Side-chain substitutions in a nanobody against FliW

The target was the flagellar assembly factor FliW from Sulfurimonas denitrificans.

Target sequence: MKFDVCVPILGFENVKEVTLEKIDDAFMRMESSNDEHISFTLINPFALREYDFEIPDATQKLLEIDEKSNILILNIAIIQTPVEDTVVNFIGPMIFNTDNNKAAQLVLSESTKYGVAEKISLYLKK

Starting nanobody, numbered sequentially along the chain: QWQLVESGGGLVQAGGSLRLSCTASGFTFESHIMGWYRQTAGNEREWVALILNERIINYADSVKGRFTISRDNAKNTVYLQMNSLKPEDTAVYYCTAREIEVPRRGGYKYWGQGTPVTVSS

Predicted starting complex, target first:
């Protein structure tokens, strides 16, 4: 599934189009369409910790979000060895509008209690 | 109409155990992240545990190693096994559900009515 990146990913501003693909029941892969060396592992943040935020009006307008929109929210993970050291960026959620294939990174305010590299618990079942 | 109904709360002595249950209806249970929060008088609700599936389960630091969350999708039920209970675990415990895919901005989080737990010293 392809998405146009309407608000750049911080540090990867040249990524304008991404593909999103399911890896397994825990993770998704986001790859740049125009640079095969740029890819991200994503995970649903709402199962990982207490997590909530509002999407600003400006971002909603850019993504064309309304009350009936289908939205997928995923956060960038850095998978580690051992997997228990995996960290997730909770300051920069990715917002995907799956109705129109538009995407954005939202960078949350420093006033939140969220971290850019928070350890999570994963239970890998073989 | 959706519903989340908690049960299993009560009075228990410190060091004891309780098992909380929450039965869901009116939505597709498998498409939701299930969880438990707790609240003491005069405070905001605090996170206790979250479960997506058997691979993604997370706990607040204050309950790690003592509490176990699990879910039975066939029974539309989420559980919280609470062991080695302490007086500071005294609270009203709330079941929550949140959609995995969000049909609206930020997604809905559903709350049960709560089940009180009192841990005496």
């Amino acid at each position: 599934m392809k998405f146009d990146v309407c608000v750049p990913i911080l540090g990867f501003e040249n990524v304008k189009e991404v593909t999103l693909e399911k890896i397994d029941d825990a993770f998704m892969r986001m790859e740049s369409s125009n640079d095969e060396h740029i890819s991200f592992t994503l995970i649903n943040p709402f199962a990982l910790r207490e997590y909530d935020f509002e999407i600003p009006d400006a971002t909603q307008k850019l993504l064309e979000i309304d009350e009936k929109s289908n939205i997928l929210i995923l956060n960038i993970a850095i998978i580690q060895t051992p997997v228990e050291d995996t960290v997730v960026n909770f300051i920069g959620p990715m917002i995907f509008n799956t109705d129109n294939n538009k995407a954005a990174q939202l960078v949350l305010s420093e006033s939140t209690k969220y971290g850019v590299a928070e350890k999570i618990s994963l239970y890998l079942k073989k | 109409q959706w519903q989340l109904v908690e049960s299993g709360g009560g009075l228990v002595q410190a060091g004891g155990s309780l098992r909380l249950s929450c039965t869901a209806s009116g939505f597709t249970f498998e498409s939701h992240i299930m969880g438990w929060y707790r609240q003491t008088a005069g405070n905001e609700r605090e996170w206790v545990a979250l479960i997506l599936n058997e691979r993604i389960i997370n706990y607040a630091d204050s309950v790690k190693g003592r509490f176990t969350i699990s879910r039975d999708n066939a029974k539309n039920t989420v559980y919280l096994q609470m062991n080695s209970l302490k007086p500071e675990d005294t609270a009203v415990y709330y079941c929550t559900a949140r959609e995995i895919e969000v049909p609206r901005r930020g997604g809905y989080k559903y709350w049960g009515q709560g089940t009180p737990v009192t841990v005496s010293s």

All structures and effects on binding were computed by a model, and none was measured.

The first variant changed the binder's Arg105 to Val, in CDR3. In the model, this probably rendered the binder less sticky toward the target. The arginine had made a hydrogen bond to FliW's Gln60 and rested against its Ile65, whereas the valine sat among the target's Phe53, Ile55 and Ile73. Those hydrophobic neighbours suited valine, but perhaps did not repay the lost hydrogen bond. The starting design remained the parent sequence, the one on which further substitutions were made.

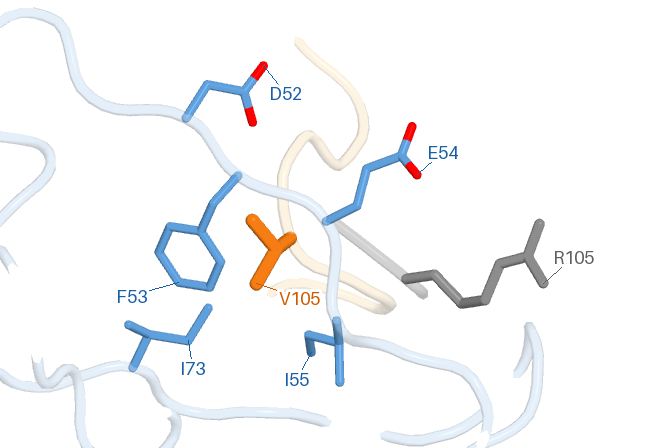
Arg105 to Val, with the old binder overlaid on the new pose, the old side chain gray, the new one orange, and target residues including Phe53, Ile55 and Ile73 blue. Here and below, any dashes link polar atoms that lie close in one sampled model; the text counts only contacts that most of the models share.

The next variant combined Ile33 to Tyr in CDR1, Glu54 to Ala in CDR2, and Arg98 to Trp and Val102 to Leu in CDR3. By the prediction, it compromised binding severely, and it was dropped. In the parent sequence, Ile33 and Arg98 had both leaned on the target's Phe46, and Glu54 had formed a salt bridge with the target's Lys125. Crowding around Phe46 or losing that charge pair could have hurt, but the model could not place this binder reliably.

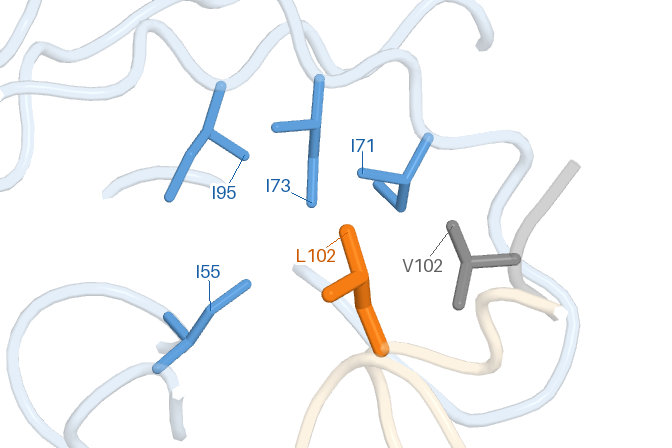
Val102 to Leu, overlaid on the new pose, with target Ile55, Ile71, Ile73 and Ile95.

Then came Tyr59 to Arg in CDR2, with Glu101 to Phe, Val102 to Met and Arg104 to Ile in CDR3. Predicted affinity was far lower than that of the parent sequence, which was retained. The first three positions had only grazed FliW, while Arg104 had paired with its Glu67. Isoleucine could not keep that salt bridge, though with no trustworthy pose the blame could not be assigned.

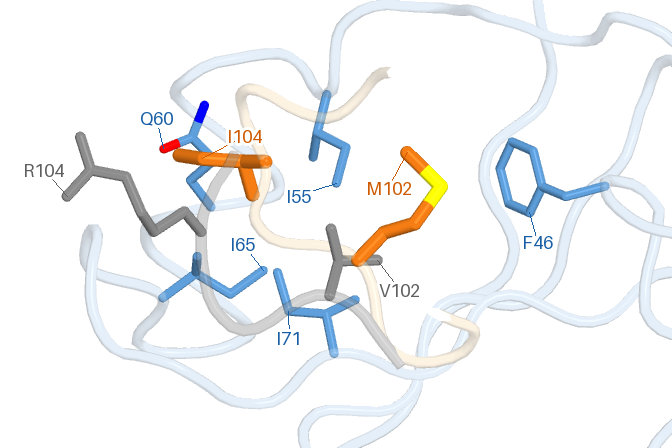
Arg104 to Ile and Val102 to Met, overlaid on the new pose, with target Phe46, Ile55, Gln60, Ile65 and Ile71.

For Ser31 to Asp in CDR1 together with Glu101 to Trp, the computed outcome for engagement of the target was a probable loss. Ser31 had held no steady contact, and Glu101 had only brushed FliW's Ile71 and Leu72. The new pose was uncertain, so the contacts offered no explanation, and the pair was set aside.

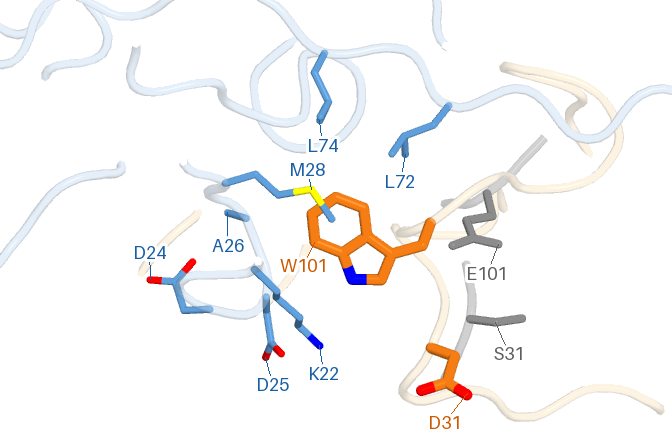
Glu101 to Trp and Ser31 to Asp, with target residues including Lys22, Asp25, Met28 and Leu74.

Pairing Glu101 to Trp with Arg105 to Val made the modelled binder less sticky toward FliW. The arginine's hydrogen bond to the target's Gln60 was again given up, which may have contributed, but no dependable pose emerged. The parent sequence stood.

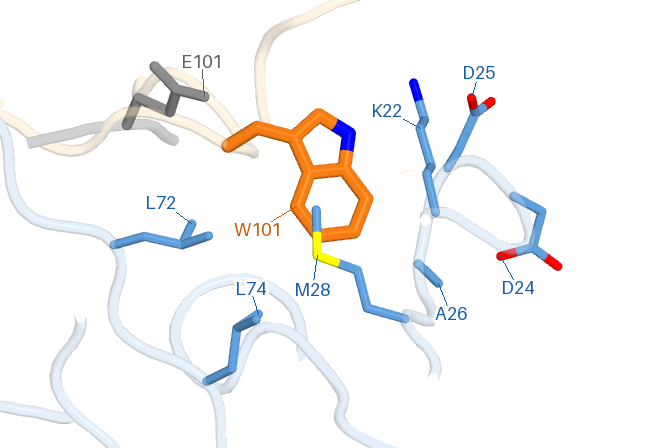
Glu101 to Trp, with target residues including Ala26, Met28, Leu72 and Leu74.

Another variant carried Ile56 to Phe in CDR2, along with Glu101 to Trp, Val102 to Glu and Arg105 to Val. In the calculation, this appeared to boost binding, and it became the parent sequence. The pose shifted. Ile56 had touched the target's Ala26, Ile43 and Ala47, and the larger phenylalanine now met Ala26, Phe27, Leu48 and Leu124, a nonpolar patch suited to a ring. Trp101 spread across FliW's Lys22, Asp25 through Met28, Asn44 and Leu74, while Glu102 and Val105 merely skimmed its Ile71.

The only differences from the preceding variant were Phe56 and Glu102, so one or both had turned the result around. The contacts pointed toward Phe56, perhaps by supporting a pose in which the tryptophan could be useful, but neither was tested alone.

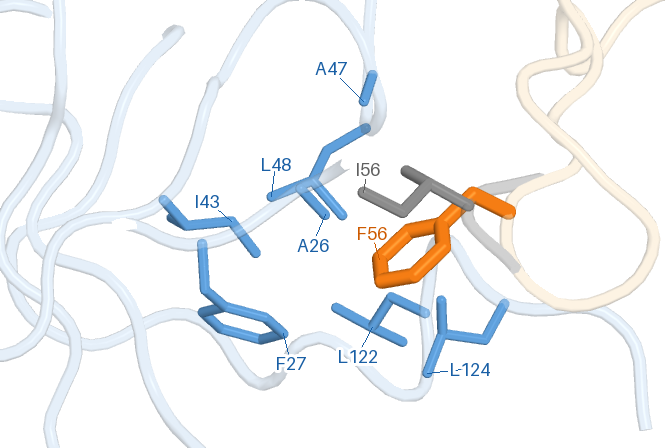
Ile56 to Phe, with target residues including Ala26, Phe27, Leu48 and Leu124.

With Ile100 to Pro, in CDR3, predicted affinity was lower than that of the new parent sequence, and the isoleucine stayed. The backbone hydrogen bond to the target's Asn44 survived, but contact with its Asp25 disappeared. Proline's short ring probably covered less of the target, and it may also have constrained the loop right beside the binder's Trp101.

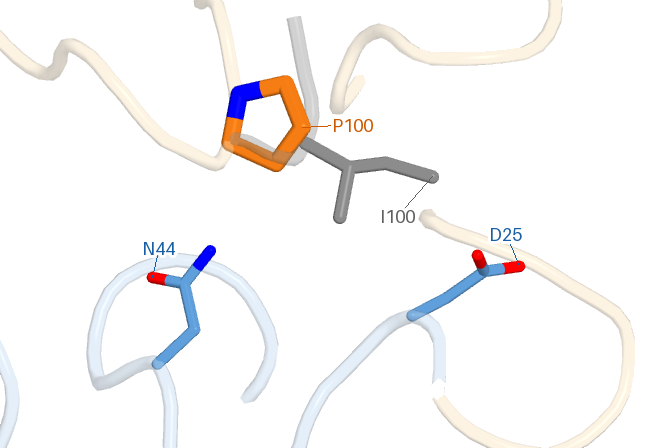
Ile100 to Pro, with target Asp25 and Asn44.

Next were Leu52 to Val and Asn58 to Trp in CDR2, with Arg98 to Lys and Val105 to Tyr in CDR3. The predicted outcome for engagement was a large loss, and none was kept. Leu52 had lain against FliW's Asp25, Ala26 and Ala47, and Asn58 had hydrogen-bonded to the backbone of its Leu48 while touching Tyr123. Shortening one side chain and greatly enlarging the other might have spoiled the fit of CDR2, although the model settled on no clear arrangement.

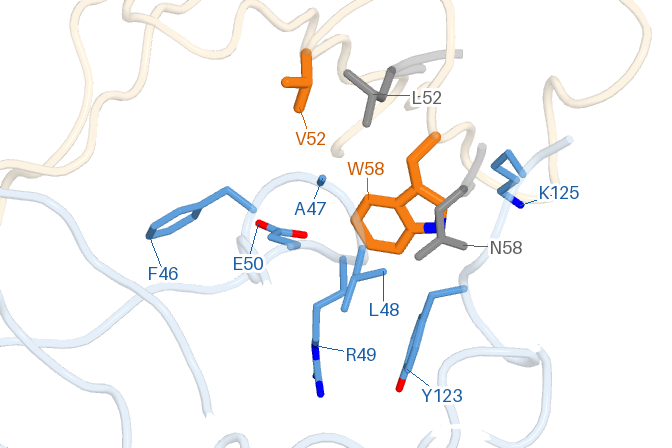
Asn58 to Trp and Leu52 to Val, with target residues including Ala47, Leu48 and Tyr123.

Trp101 to Tyr, on its own, left the binder less sticky in the model. Tyrosine made hydrogen bonds to the backbone of the target's Asp24 and Asp25 and lay against Met28, Leu72 and Leu74, but it no longer covered the target's Lys22, Ala26, Phe27 or Asn44. The broad face of the indole seemed to be worth more here than added polar bonds, and tryptophan was retained.

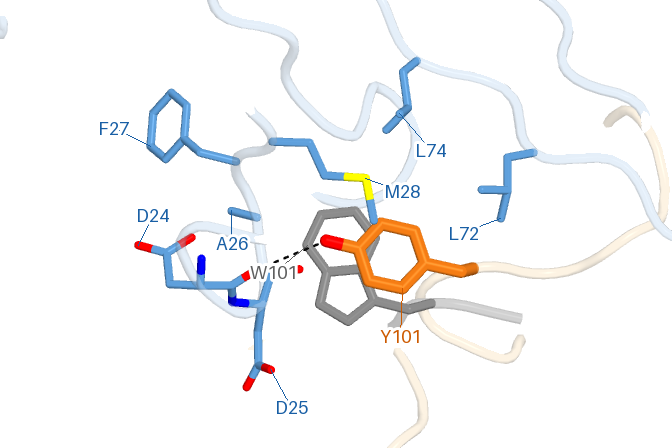
Trp101 to Tyr, with target residues including Asp24, Asp25, Met28, Leu72 and Leu74.

Asn58 to Trp with Arg98 to Tyr appeared to compromise computed binding badly, leaving the parent sequence in place. Asn58 had bonded to the backbone of FliW's Leu48 and Arg98 had rested on its Phe46, while their replacements could not be located with confidence. Both variants containing Trp58 had fared very poorly, but both also altered position 98, so the effects could not be separated.

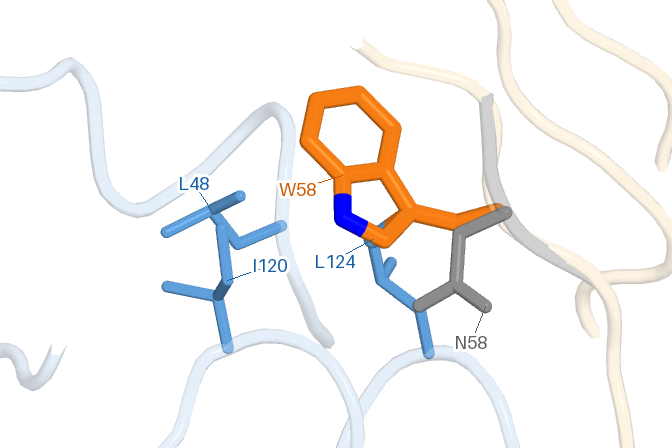
Asn58 to Trp, overlaid on the new pose, with target Leu48, Ile120 and Leu124.

The following variant changed Pro103 to His and Arg104 to Lys, both in CDR3. Its predicted affinity was far higher, and it became the parent sequence. Proline had touched the target's Asn70 and Thr98. Histidine kept the backbone pairing with the target's Ile71, nestled against Phe46, Ile71, Leu72 and Ile73, and hydrogen-bonded to the Ile73 backbone. Lys104 exchanged the arginine's backbone bond to Ile71 for hydrogen bonds to FliW's Asn70 and the backbone of its Lys68. The binder's Glu102 and Val105 gained contacts too. Removing proline may have let the loop lie more closely along this stretch, though the credit belonged to the pair.

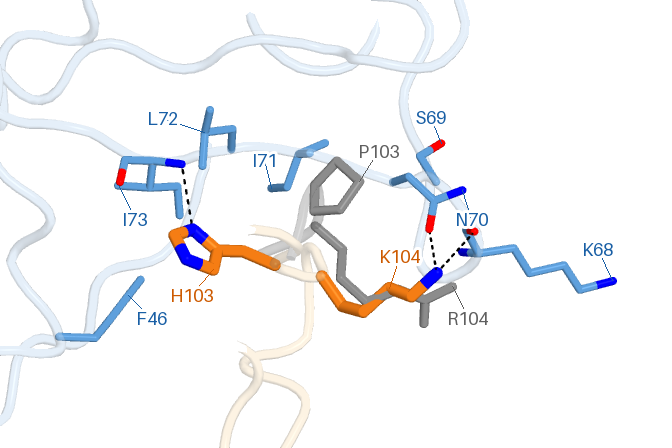
Pro103 to His and Arg104 to Lys, overlaid on the new pose, with target Phe46 and Lys68 through Ile73.

For His103 to Val, the modelled outcome for engagement was a slight improvement, and it was carried forward. Valine kept only the backbone pairing with the target's Ile71, which suggested that the histidine's side-chain contacts had been dispensable. Nearby, the binder's Glu102 gained a hydrogen bond to FliW's Thr98, although Lys104 lost its bond to the target's Lys68. As a beta-branched residue, valine may have favored the extended shape needed beside a target strand.

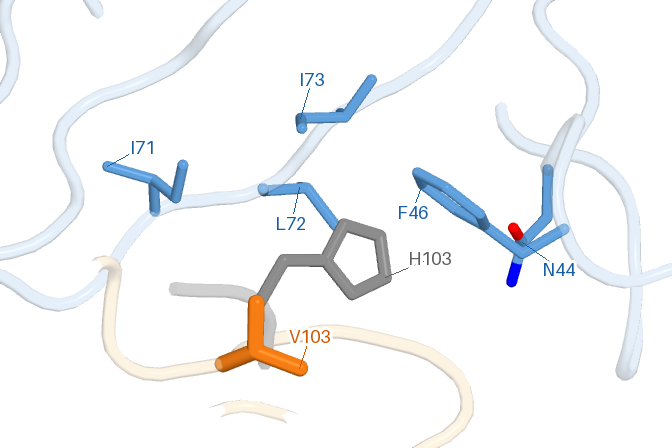
His103 to Val, with target Asn44, Phe46 and Ile71 through Ile73.

Val105 to Tyr was predicted to leave the binder about as sticky as before. Both residues paired with the backbone of the target's Ser69. Tyrosine reached FliW's Ile55 and Ile65 and hydrogen-bonded to Gln60, but it gave up contact with Glu67, and the binder's Lys104 lost its bond to the target's Asn70. Gains and losses apparently cancelled, and valine stayed.

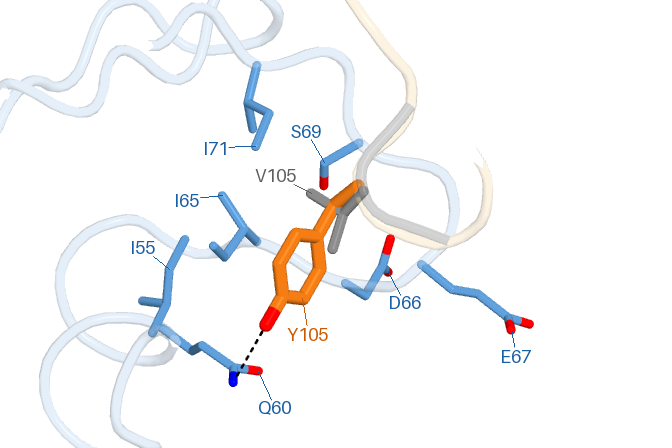
Val105 to Tyr, with target residues including Ile55, Gln60, Ile65 and Ser69.

Asn58 to Thr, Trp101 to Leu, Lys104 to Arg and Val105 to Arg were then made together. According to the model, they compromised binding severely, and they were discarded. Leucine offered much less surface for the FliW patch around Met28, and threonine might not have reached the target's Leu48 backbone as asparagine had. Without a credible pose, these remained conjectures.

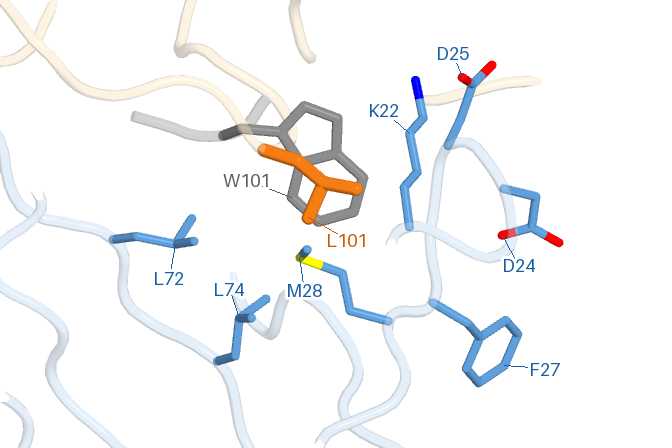
Trp101 to Leu, with target residues including Lys22, Asp25, Met28, Leu72 and Leu74.

The best design overall therefore carried Ile56 to Phe, Glu101 to Trp, Val102 to Glu, Pro103 to Val, Arg104 to Lys and Arg105 to Val. It was predicted to bind far better than the starting design, with a confidently modelled interface.

Final sequence: QWQLVESGGGLVQAGGSLRLSCTASGFTFESHIMGWYRQTAGNEREWVALILNERFINYADSVKGRFTISRDNAKNTVYLQMNSLKPEDTAVYYCTAREIWEVKVGGYKYWGQGTPVTVSS

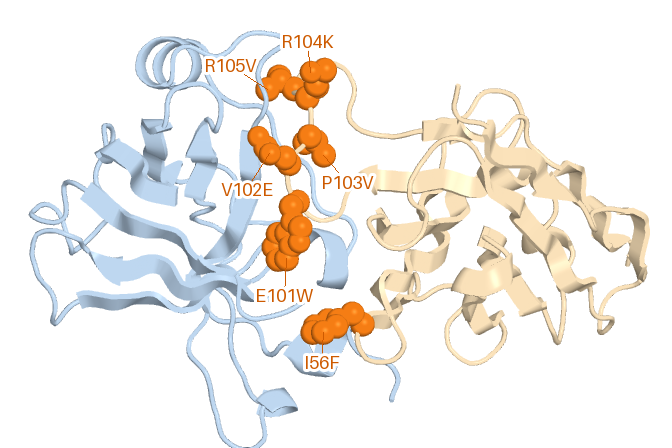
The whole final complex, with the target pale blue, the binder pale orange, and side chains that differ from the start as orange spheres.

So what did FliW want from a binder? The predictions favored two aromatic side chains together: phenylalanine at binder position 56, against the target's Ala26, Leu48 and Leu124, and tryptophan at 101, over the target's Met28, Leu72 and Leu74. They also favored a CDR3 whose backbone paired with FliW's Glu67, Ser69 and Ile71, with valine or histidine at 103 alongside Lys104, and with Glu102 bonding to the target's Thr98. In that setting, position 105 accepted valine or tyrosine about equally.

The predictions argued against proline at 100, a smaller ring at 101, and introducing Trp101 or Val105 without their accompanying substitutions. More tentatively, since these positions changed only in combinations, they favored keeping the small amide of Asn58 at the target's Leu48 backbone, keeping Ile33 and Arg98 against the target's Phe46, and avoiding bulky aromatics at all three.